User: The target is a DUF4314 domain-containing protein, possibly just one domain of it: MIDFTLVAKLKEQYPTGTRVQLIEMSDPYPVPPLTLGTIRLVDDIGQIHVRWDNGRTLPLNVVEDHFKTIK
The starting binder is this antibody Fv: VH: EVQLVQSGAEVKKPGESLKISCKGSGYDLTKSWIGWVRQMPGKGLEWMGIIFLALSTTRYSPSFQGQVTISADKSISTAYLQWSSLKASDTAMYYCARLVLLGGHNTVFGYWGQGTLVTVSS VL: QSVLTQPPSVSGAPGQRVTISCTGSSSNIGAGNYVHWYQQLPGTAPKLLIYGNNNRPSGVPDRFSGSKSGTSASLAITGLQSEDEADYYCQSYLNSRLRFVFGGGTKLTVL

Predicted complex (target, then binder):
């Protein structure tokens, strides 16, 4: 029932320490576009928890948010 | 066999405090979101809020923001729902539930605790 | 007075088909938000019945089906059985992800 395969793929694609840049976030109080951050972990429902450089902690959703990994 | 186990029924008076619990039996809830749902007698389900145990990150329903406190102790895979001062209108069944991902992007309440009946009367 | 409106009750005889509506608005169901359904048997916790508008989890009989159109969703139950007597709730996002709302609930009585 639980989609373990998808969550496992996200954990593989977005390991702890990966640097990201936000393009667009769908939320009433979004992280500002272009903010940089570092991935902390991927949780059991596929949300990507980020330590944003501006101090925000709102997680990413790969379906609804647009972001890119950076070197 | 994995389940969510909630603390036992409570009988309280108005003005008293209360903290009820929801614990993962047989698995680690640290990377899970746990939600709390109220069901008043004879009424429907009301989502109260959720918590991500690892970071204690919470999101509350507007109707419950400031009315209750949702917290967690990740070291024992336990989430809590707490009132500082109970009212008779807090009389209800309270369920915890674990969020799961289905079909690639459906986030649903996949596993539920047995419920904790809270009765508040003078 | 939920954001998602369900009829308070529906009834049917064994073998019949019943439907349970879940009416939202352009800001939730009409915005493309998925609808999920939960069954609550008397004296028990809710259980997931349908997810993502029309998908059945493993173990849910195929006589349960869901659909969505416009600002509304529907749960259909065919071949009604006495064990289907329960409360049924639709659920979606309230106004953003990881914020939820349940419909008011529908009591199904099997005659």
């Amino acid at each position: 029932m639980i989609d373990f395969t998808l969550v496992a793929k996200l954990k593989e694609q977005y390991p702890t320490g990966t640097r990201v840049q936000l393009i667009e976030m769908s939320d009433p109080y979004p992280v500002p576009p272009l903010t940089l951050g570092t991935i902390r972990l991927v949780d059991d429902i596929g949300q990507i928890h980020v330590r944003w450089d501006n101090g925000r902690t709102l997680p990413l959703n790969v379906v609804e948010d647009h972001f890119k990994t950076i070197k | 066999e994995v389940q969510l186990v909630q603390s036992g029924a409570e009988v309280k008076k108005p003005g008293e405090s209360l903290k009820i619990s929801c614990k993962g039996s047989g698995y680690d809830l640290t990377k899970s979101w746990i939600g709390w749902v109220r069901q008043m007698p004879g009424k429907g389900l009301e989502w109260m809020g959720i918590i991500f145990l690892a970071l204690s990150t919470t999101r509350y329903s507007p109707s419950f923001q400031g009315q209750v406190t949702i917290s967690a102790d990740k070291s024992i895979s336990t989430a809590y729902l707490q009132w500082s001062s109970l009212k008779a209108s807090d009389t209800a069944m309270y369920y915890c539930a674990r969020l799961v991902l289905l079909g690639g992007h459906n986030t649903v309440f996949g596993y539920w605790g047995q419920g904790t009946l809270v009765t508040v009367s003078s | 007075q939920s954001v998602l409106t369900q009829p308070p009750s529906v009834s049917g005889a064994p073998g019949q088909r019943v439907t349970i509506s879940c009416t939202g608005s352009s800001s939730n169901i009409g915005a493309g938000n998925y609808v999920h359904w939960y069954q609550q048997l008397p004296g028990t916790a809710p259980k997931l019945l349908i997810y993502g508008n029309n998908n059945r989890p493993s173990g849910v009989p195929d006589r349960f089906s869901g659909s969505k159109s416009g600002t509304s969703a529907s749960l259909a139950i065919t071949g009604l059985q006495s064990e289907d007597e329960a409360d049924y709730y639709c659920q979606s996002y309230l106004n953003s992800r990881l914020r939820f709302v349940f419909g008011g609930g529908t009591k199904l009585t099997v005659l």
What does the site look like?

Expert: It includes the target's N-terminal M1, I2 and D3, an acidic D43 and D44 beside hydrophobic I45, a strand surface formed by R40, L41 and H49, and acidic loops bearing D27, E64 and D65. The heavy chain (HC) covers most of this, while the light chain (LC) reaches target I45, Q47 and D65. Binder residues carry HC or LC here, and numbering runs sequentially along each chain. However plausible they seem, the structures and binding effects are all computed, not measured.

User: Would you expect HC S32->A, HC G103->D and LC S96->R together to help this binder engage the target?

Expert: Yes, they are predicted to help, and this design becomes the baseline, the best so far on which further substitutions are made. LC S96, in CDR-L3, has no stable contact. Arginine there forms salt bridges with target D27, E64 and D65, hydrogen-bonds to the backbone of S26 and P59, and rests against M25 and L58. HC A32 gives up serine's hydrogen bond to target D44, HC D103 only grazes M1, and HC R59 loses its salt bridge to D27. A long cation among acidic loops looks like the main gain, but this step alone cannot separate the three.

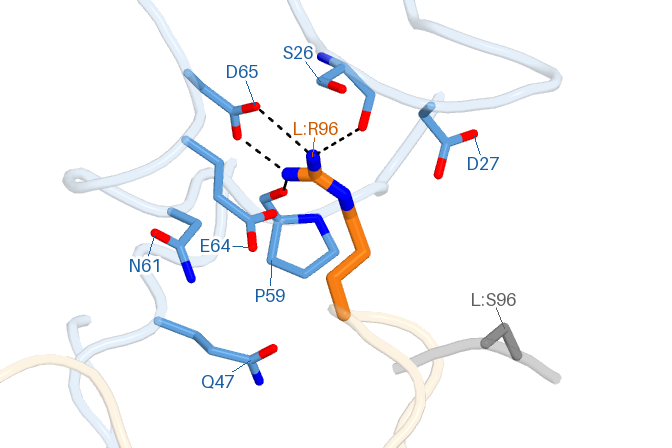
LC S96->R with the old binder overlaid on the new pose, showing the old side chain in gray, the new one in orange and target residues, including D27, E64 and D65, in blue. The close-ups each come from a single predicted structure, whose polar contacts are dashed; the text follows the consensus of the predictions, so the two can differ.

User: Does HC L101->S improve binding to the target?

Expert: No, it makes predicted binding worse. In CDR-H3, HC L101 lies against target V7 and I45 and shares a backbone hydrogen bond with D3. The serine variant cannot be placed reliably, so its contacts are unknown, but a small polar group probably covers that hydrophobic surface poorly.

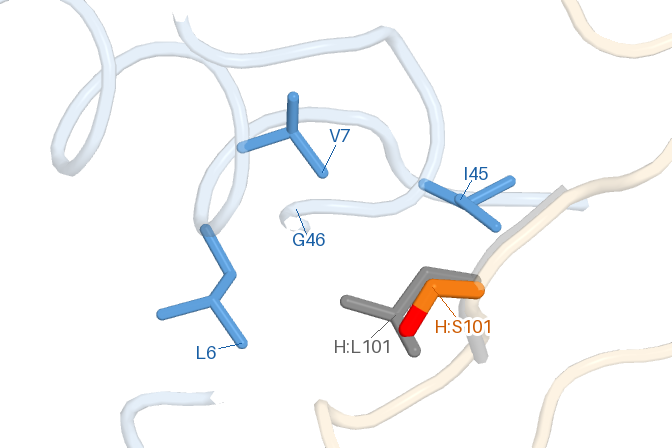
HC L101->S, shown with target L6, V7 and I45.

User: How's binding affected by LC R96->L?

Expert: Negatively, in the prediction. Leucine touches target E64 but makes none of arginine's salt bridges or hydrogen bonds. Neighbouring LC R97 picks up contacts with target S26, D27 and D65, apparently without making up the loss.

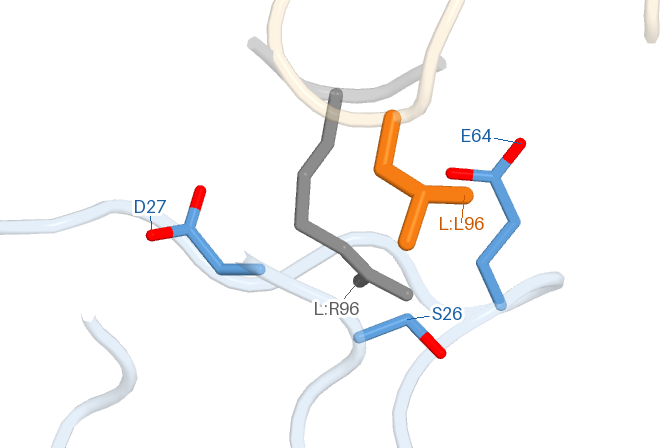
LC R96->L near target S26, D27 and E64, with the old binder overlaid on the new pose.

User: Would you expect HC V100->F to help?

Expert: No, it is expected to hinder engagement severely. HC V100, in CDR-H3, sits against target I2. No trustworthy pose emerges with phenylalanine, so it is only an inference that the ring is too large for the space.

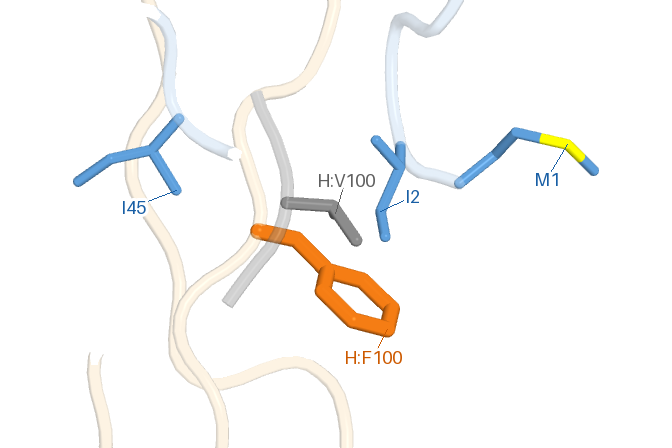
HC V100->F, shown with target M1, I2 and I45.

User: Does HC K31->D improve binding?

Expert: Yes, predicted binding improves, and the substitution joins the baseline. Both residues hold CDR-H1 to target D44 through a backbone hydrogen bond. Lysine also leans on target L41, whereas aspartate forms a salt bridge with K11. That pairing seems to outweigh the cost of bringing another negative charge close to D44.

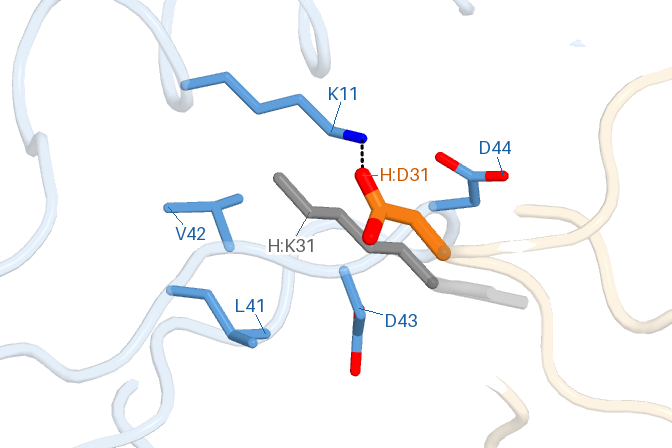
HC K31->D, shown with target K11, L41 and D44.

User: How's binding affected by going back with LC R96->S?

Expert: Negatively, as modelled. Serine merely brushes target E64, and the salt bridges to D27 and D65 vanish along with the hydrogen bonds to the S26 and P59 backbone. This reversal isolates one substitution from the first step and supports a contribution from the arginine itself.

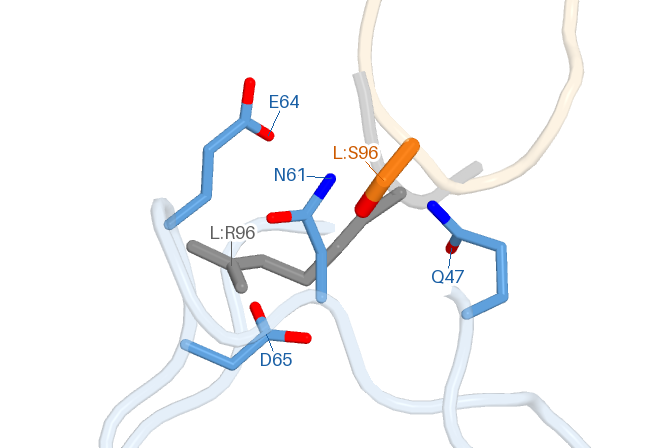
LC R96->S near target N61, E64 and D65, with the old binder overlaid on the new pose.

User: Would you expect HC F52->L to help engagement?

Expert: Yes, the prediction is that it helps, so it is carried into the baseline. In CDR-H2, phenylalanine contacts target L41, D43 and H49. Leucine keeps D43 and H49, and nearby HC L55 now reaches H49 too. The smaller hydrophobic side chain may let the loop settle more snugly against the strands.

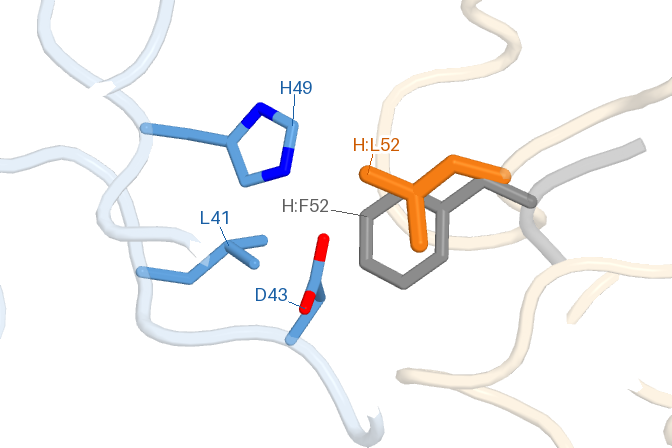
HC F52->L, shown with target L41, D43 and H49.

User: Does HC L55->Y improve binding?

Expert: No, computed binding gets worse. HC L55 spans target R40, L41 and H49. Tyrosine keeps R40 and L41 and adds a hydrogen bond to the R40 backbone, but it leaves H49, while HC L52 loses both D43 and H49. The larger ring seems to gain its bond at the expense of its neighbour's fit.

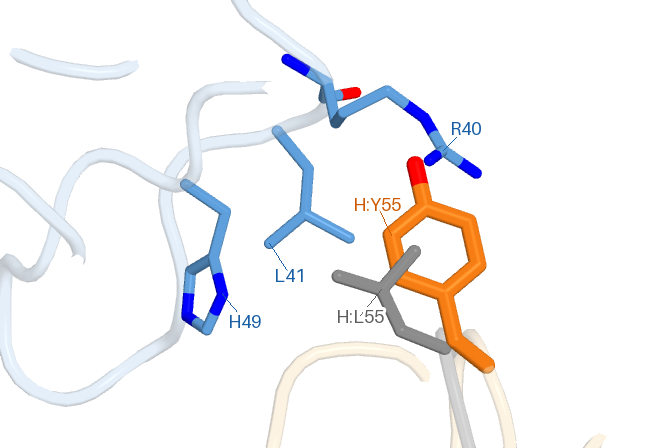
HC L55->Y, shown with target R40, L41 and H49.

User: How's binding affected by combining HC L55->I, HC L99->T and LC R97->K?

Expert: Very negatively, according to the prediction. HC I55 retains leucine's partners, but HC T99 hardly reaches target I45, which leucine covers. LC K97 has no lasting contact, whereas arginine pairs with target D27 and lies along L58. New contacts from HC A54 to target L41 and HC N106 to I45 do not rescue the design. The losses point toward HC T99 and LC K97, though neither is tested alone.

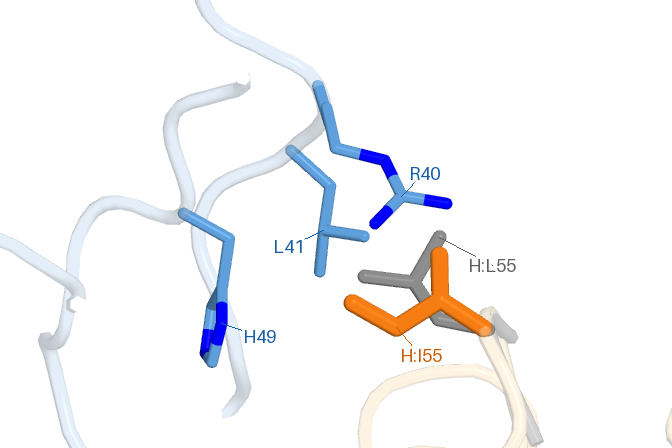
HC L55->I, shown with target R40, L41 and H49.

User: Would you expect HC L52->H to help this binder?

Expert: No, it should greatly hinder engagement, going by the prediction. Histidine contacts target L41 instead of D43 and H49, and LC L98 comes away from I45. Phenylalanine reaches all of L41, D43 and H49 from this position, so histidine's polarity is a likelier problem than its ring.

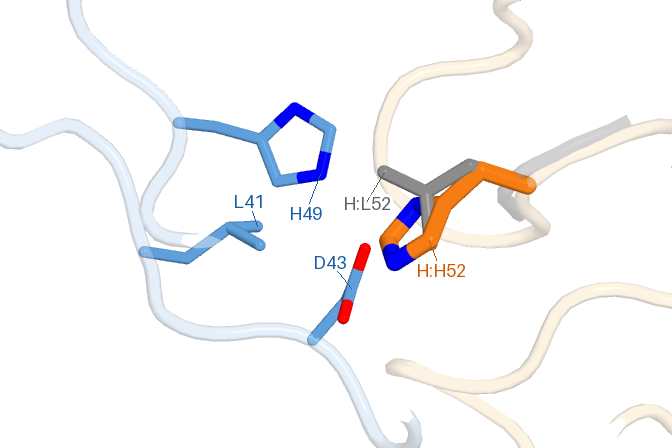
HC L52->H, shown with target L41, D43 and H49.

User: Do HC D31->Y, HC L52->F and HC L55->I together improve binding?

Expert: No, they make predicted binding far worse. HC Y31 keeps the backbone hydrogen bond to target D44 but loses the salt bridge to K11. HC F52 regains target L41, while HC I55 has no consistent contact with the strands. Two earlier gains are removed at once, and the share of each substitution is unresolved.

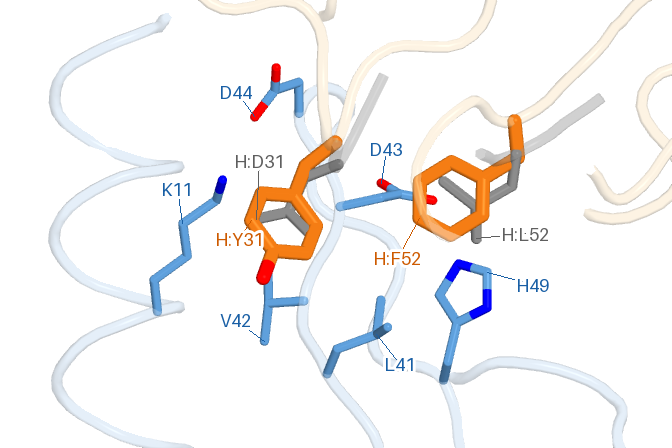
HC D31->Y and HC L52->F, shown with target K11, L41, D43, D44 and H49.

User: How's binding affected by HC L52->T?

Expert: It is predicted to suffer badly. Threonine loses leucine's contacts with target D43 and H49, and a new backbone hydrogen bond from HC A32 to D44 does not compensate. It is probably too short and too polar for this spot.

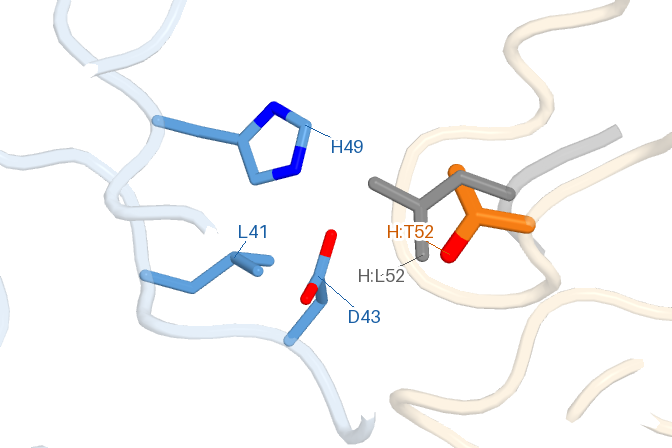
HC L52->T, shown with target L41, D43 and H49.

User: Would you expect HC R98->H to help engage the target?

Expert: No, it is expected to hinder engagement. HC R98, at the base of CDR-H3, forms a salt bridge with target D44, while histidine only skims I2, F4 and D44. HC L101 and HC G104 also lose their backbone hydrogen bonds to target D3, and HC L52 loses D43, suggesting a disturbance that spreads beyond the substituted residue.

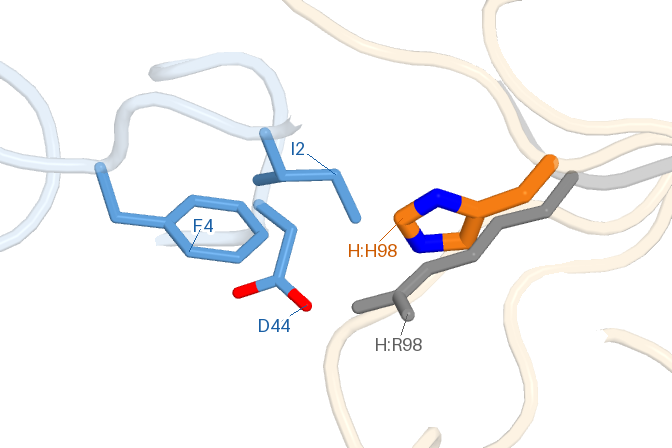
HC R98->H, shown with target I2, F4 and D44.

User: Does the combination of HC A32->K, HC W33->T and LC R97->W improve binding?

Expert: No, modelled binding is much worse. HC K32 makes fuller contact with target D44 than alanine does. HC T33 keeps target I45 but loses tryptophan's hydrogen bond and packing with D43. LC W97 trades the salt bridge to target D27 for contact with P28. CDR-H3 also loses some of its hold on target I45 and D3. Any of these could matter, so no single substitution takes the blame.

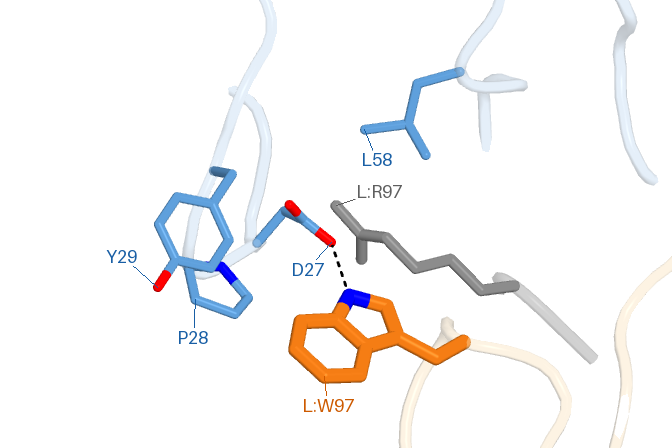
LC R97->W, shown with target D27, P28, Y29 and L58.

User: How's binding affected by HC R98->A?

Expert: It isn't, really, in the prediction, and the baseline keeps arginine. Alanine loses the salt bridge to target D44 and makes no stable contact, but HC Y27 gains a hydrogen bond to D44. The bridge therefore appears dispensable, and histidine's penalty more likely comes from disrupting other contacts.

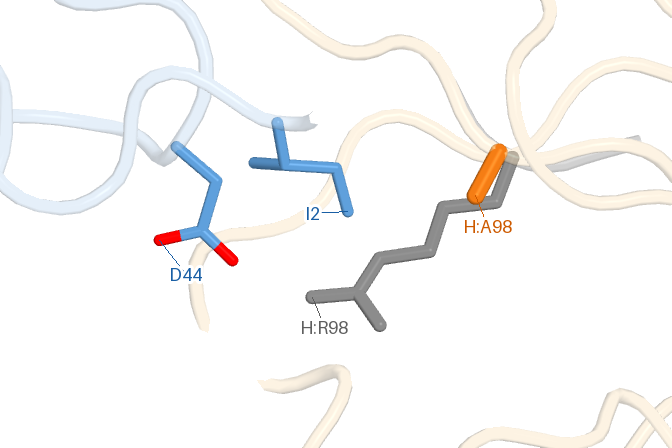
HC R98->A, shown with target I2 and D44.

User: Would you expect HC A32->S, HC G104->A and LC R96->L to help?

Expert: No, together they are predicted to hinder engagement. HC S32 restores the hydrogen bond to target D44, but HC A104 loses glycine's backbone bond to D3. LC L96 only grazes target S26 and E64, giving up arginine's polar network. That leucine is unfavourable alone, so it probably contributes here, while the effects of the other two remain unclear.

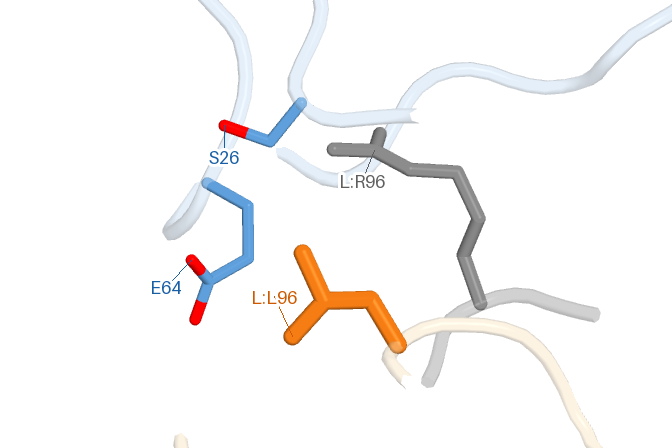
LC R96->L near target S26 and E64, with the old binder overlaid on the new pose.

User: Which design comes out best overall?

Expert: The baseline carrying HC K31->D, HC S32->A, HC F52->L, HC G103->D and LC S96->R. It is predicted to be far better than the start, and its interface is modelled with confidence.
Its sequence is: VH: EVQLVQSGAEVKKPGESLKISCKGSGYDLTDAWIGWVRQMPGKGLEWMGIILLALSTTRYSPSFQGQVTISADKSISTAYLQWSSLKASDTAMYYCARLVLLDGHNTVFGYWGQGTLVTVSS VL: QSVLTQPPSVSGAPGQRVTISCTGSSSNIGAGNYVHWYQQLPGTAPKLLIYGNNNRPSGVPDRFSGSKSGTSASLAITGLQSEDEADYYCQSYLNRRLRFVFGGGTKLTVL

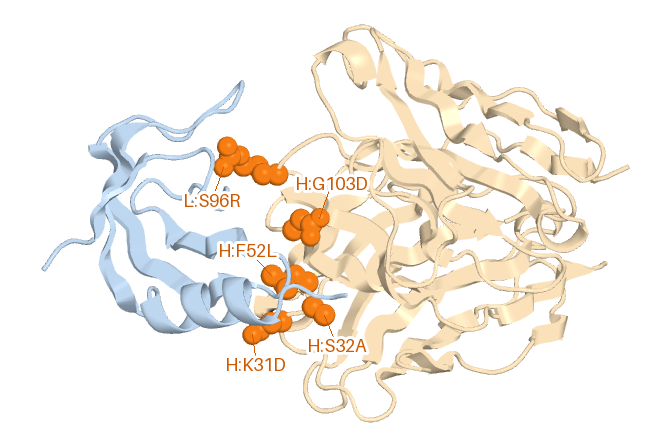
The whole final complex, with the target in pale blue, the binder in pale orange and the side chains that differ from the start as orange spheres.

User: What does this target want from a binder?

Expert: The predictions favour matching charge locally, with arginine at LC 96 for the target's acidic D27, E64 and D65, and aspartate at HC 31 for target K11. On the strand surface around target L41 and H49, they favour medium-sized hydrophobic side chains, namely leucine at HC 52 and HC 55. In CDR-H3 they favour compact HC V100 against target I2 and hydrophobic HC L101 against I45. HC W33, HC L99 and LC R97 also look worth keeping, though that evidence comes only from combined substitutions.

They argue against serine or leucine at LC 96, polar residues at HC 52 or HC 101, and large rings at HC 55 or HC 100. At HC 98, alanine is tolerated but histidine is not, which suggests that preserving the surrounding contacts, including CDR-H3's backbone bonds to target D3, matters more than that position's salt bridge.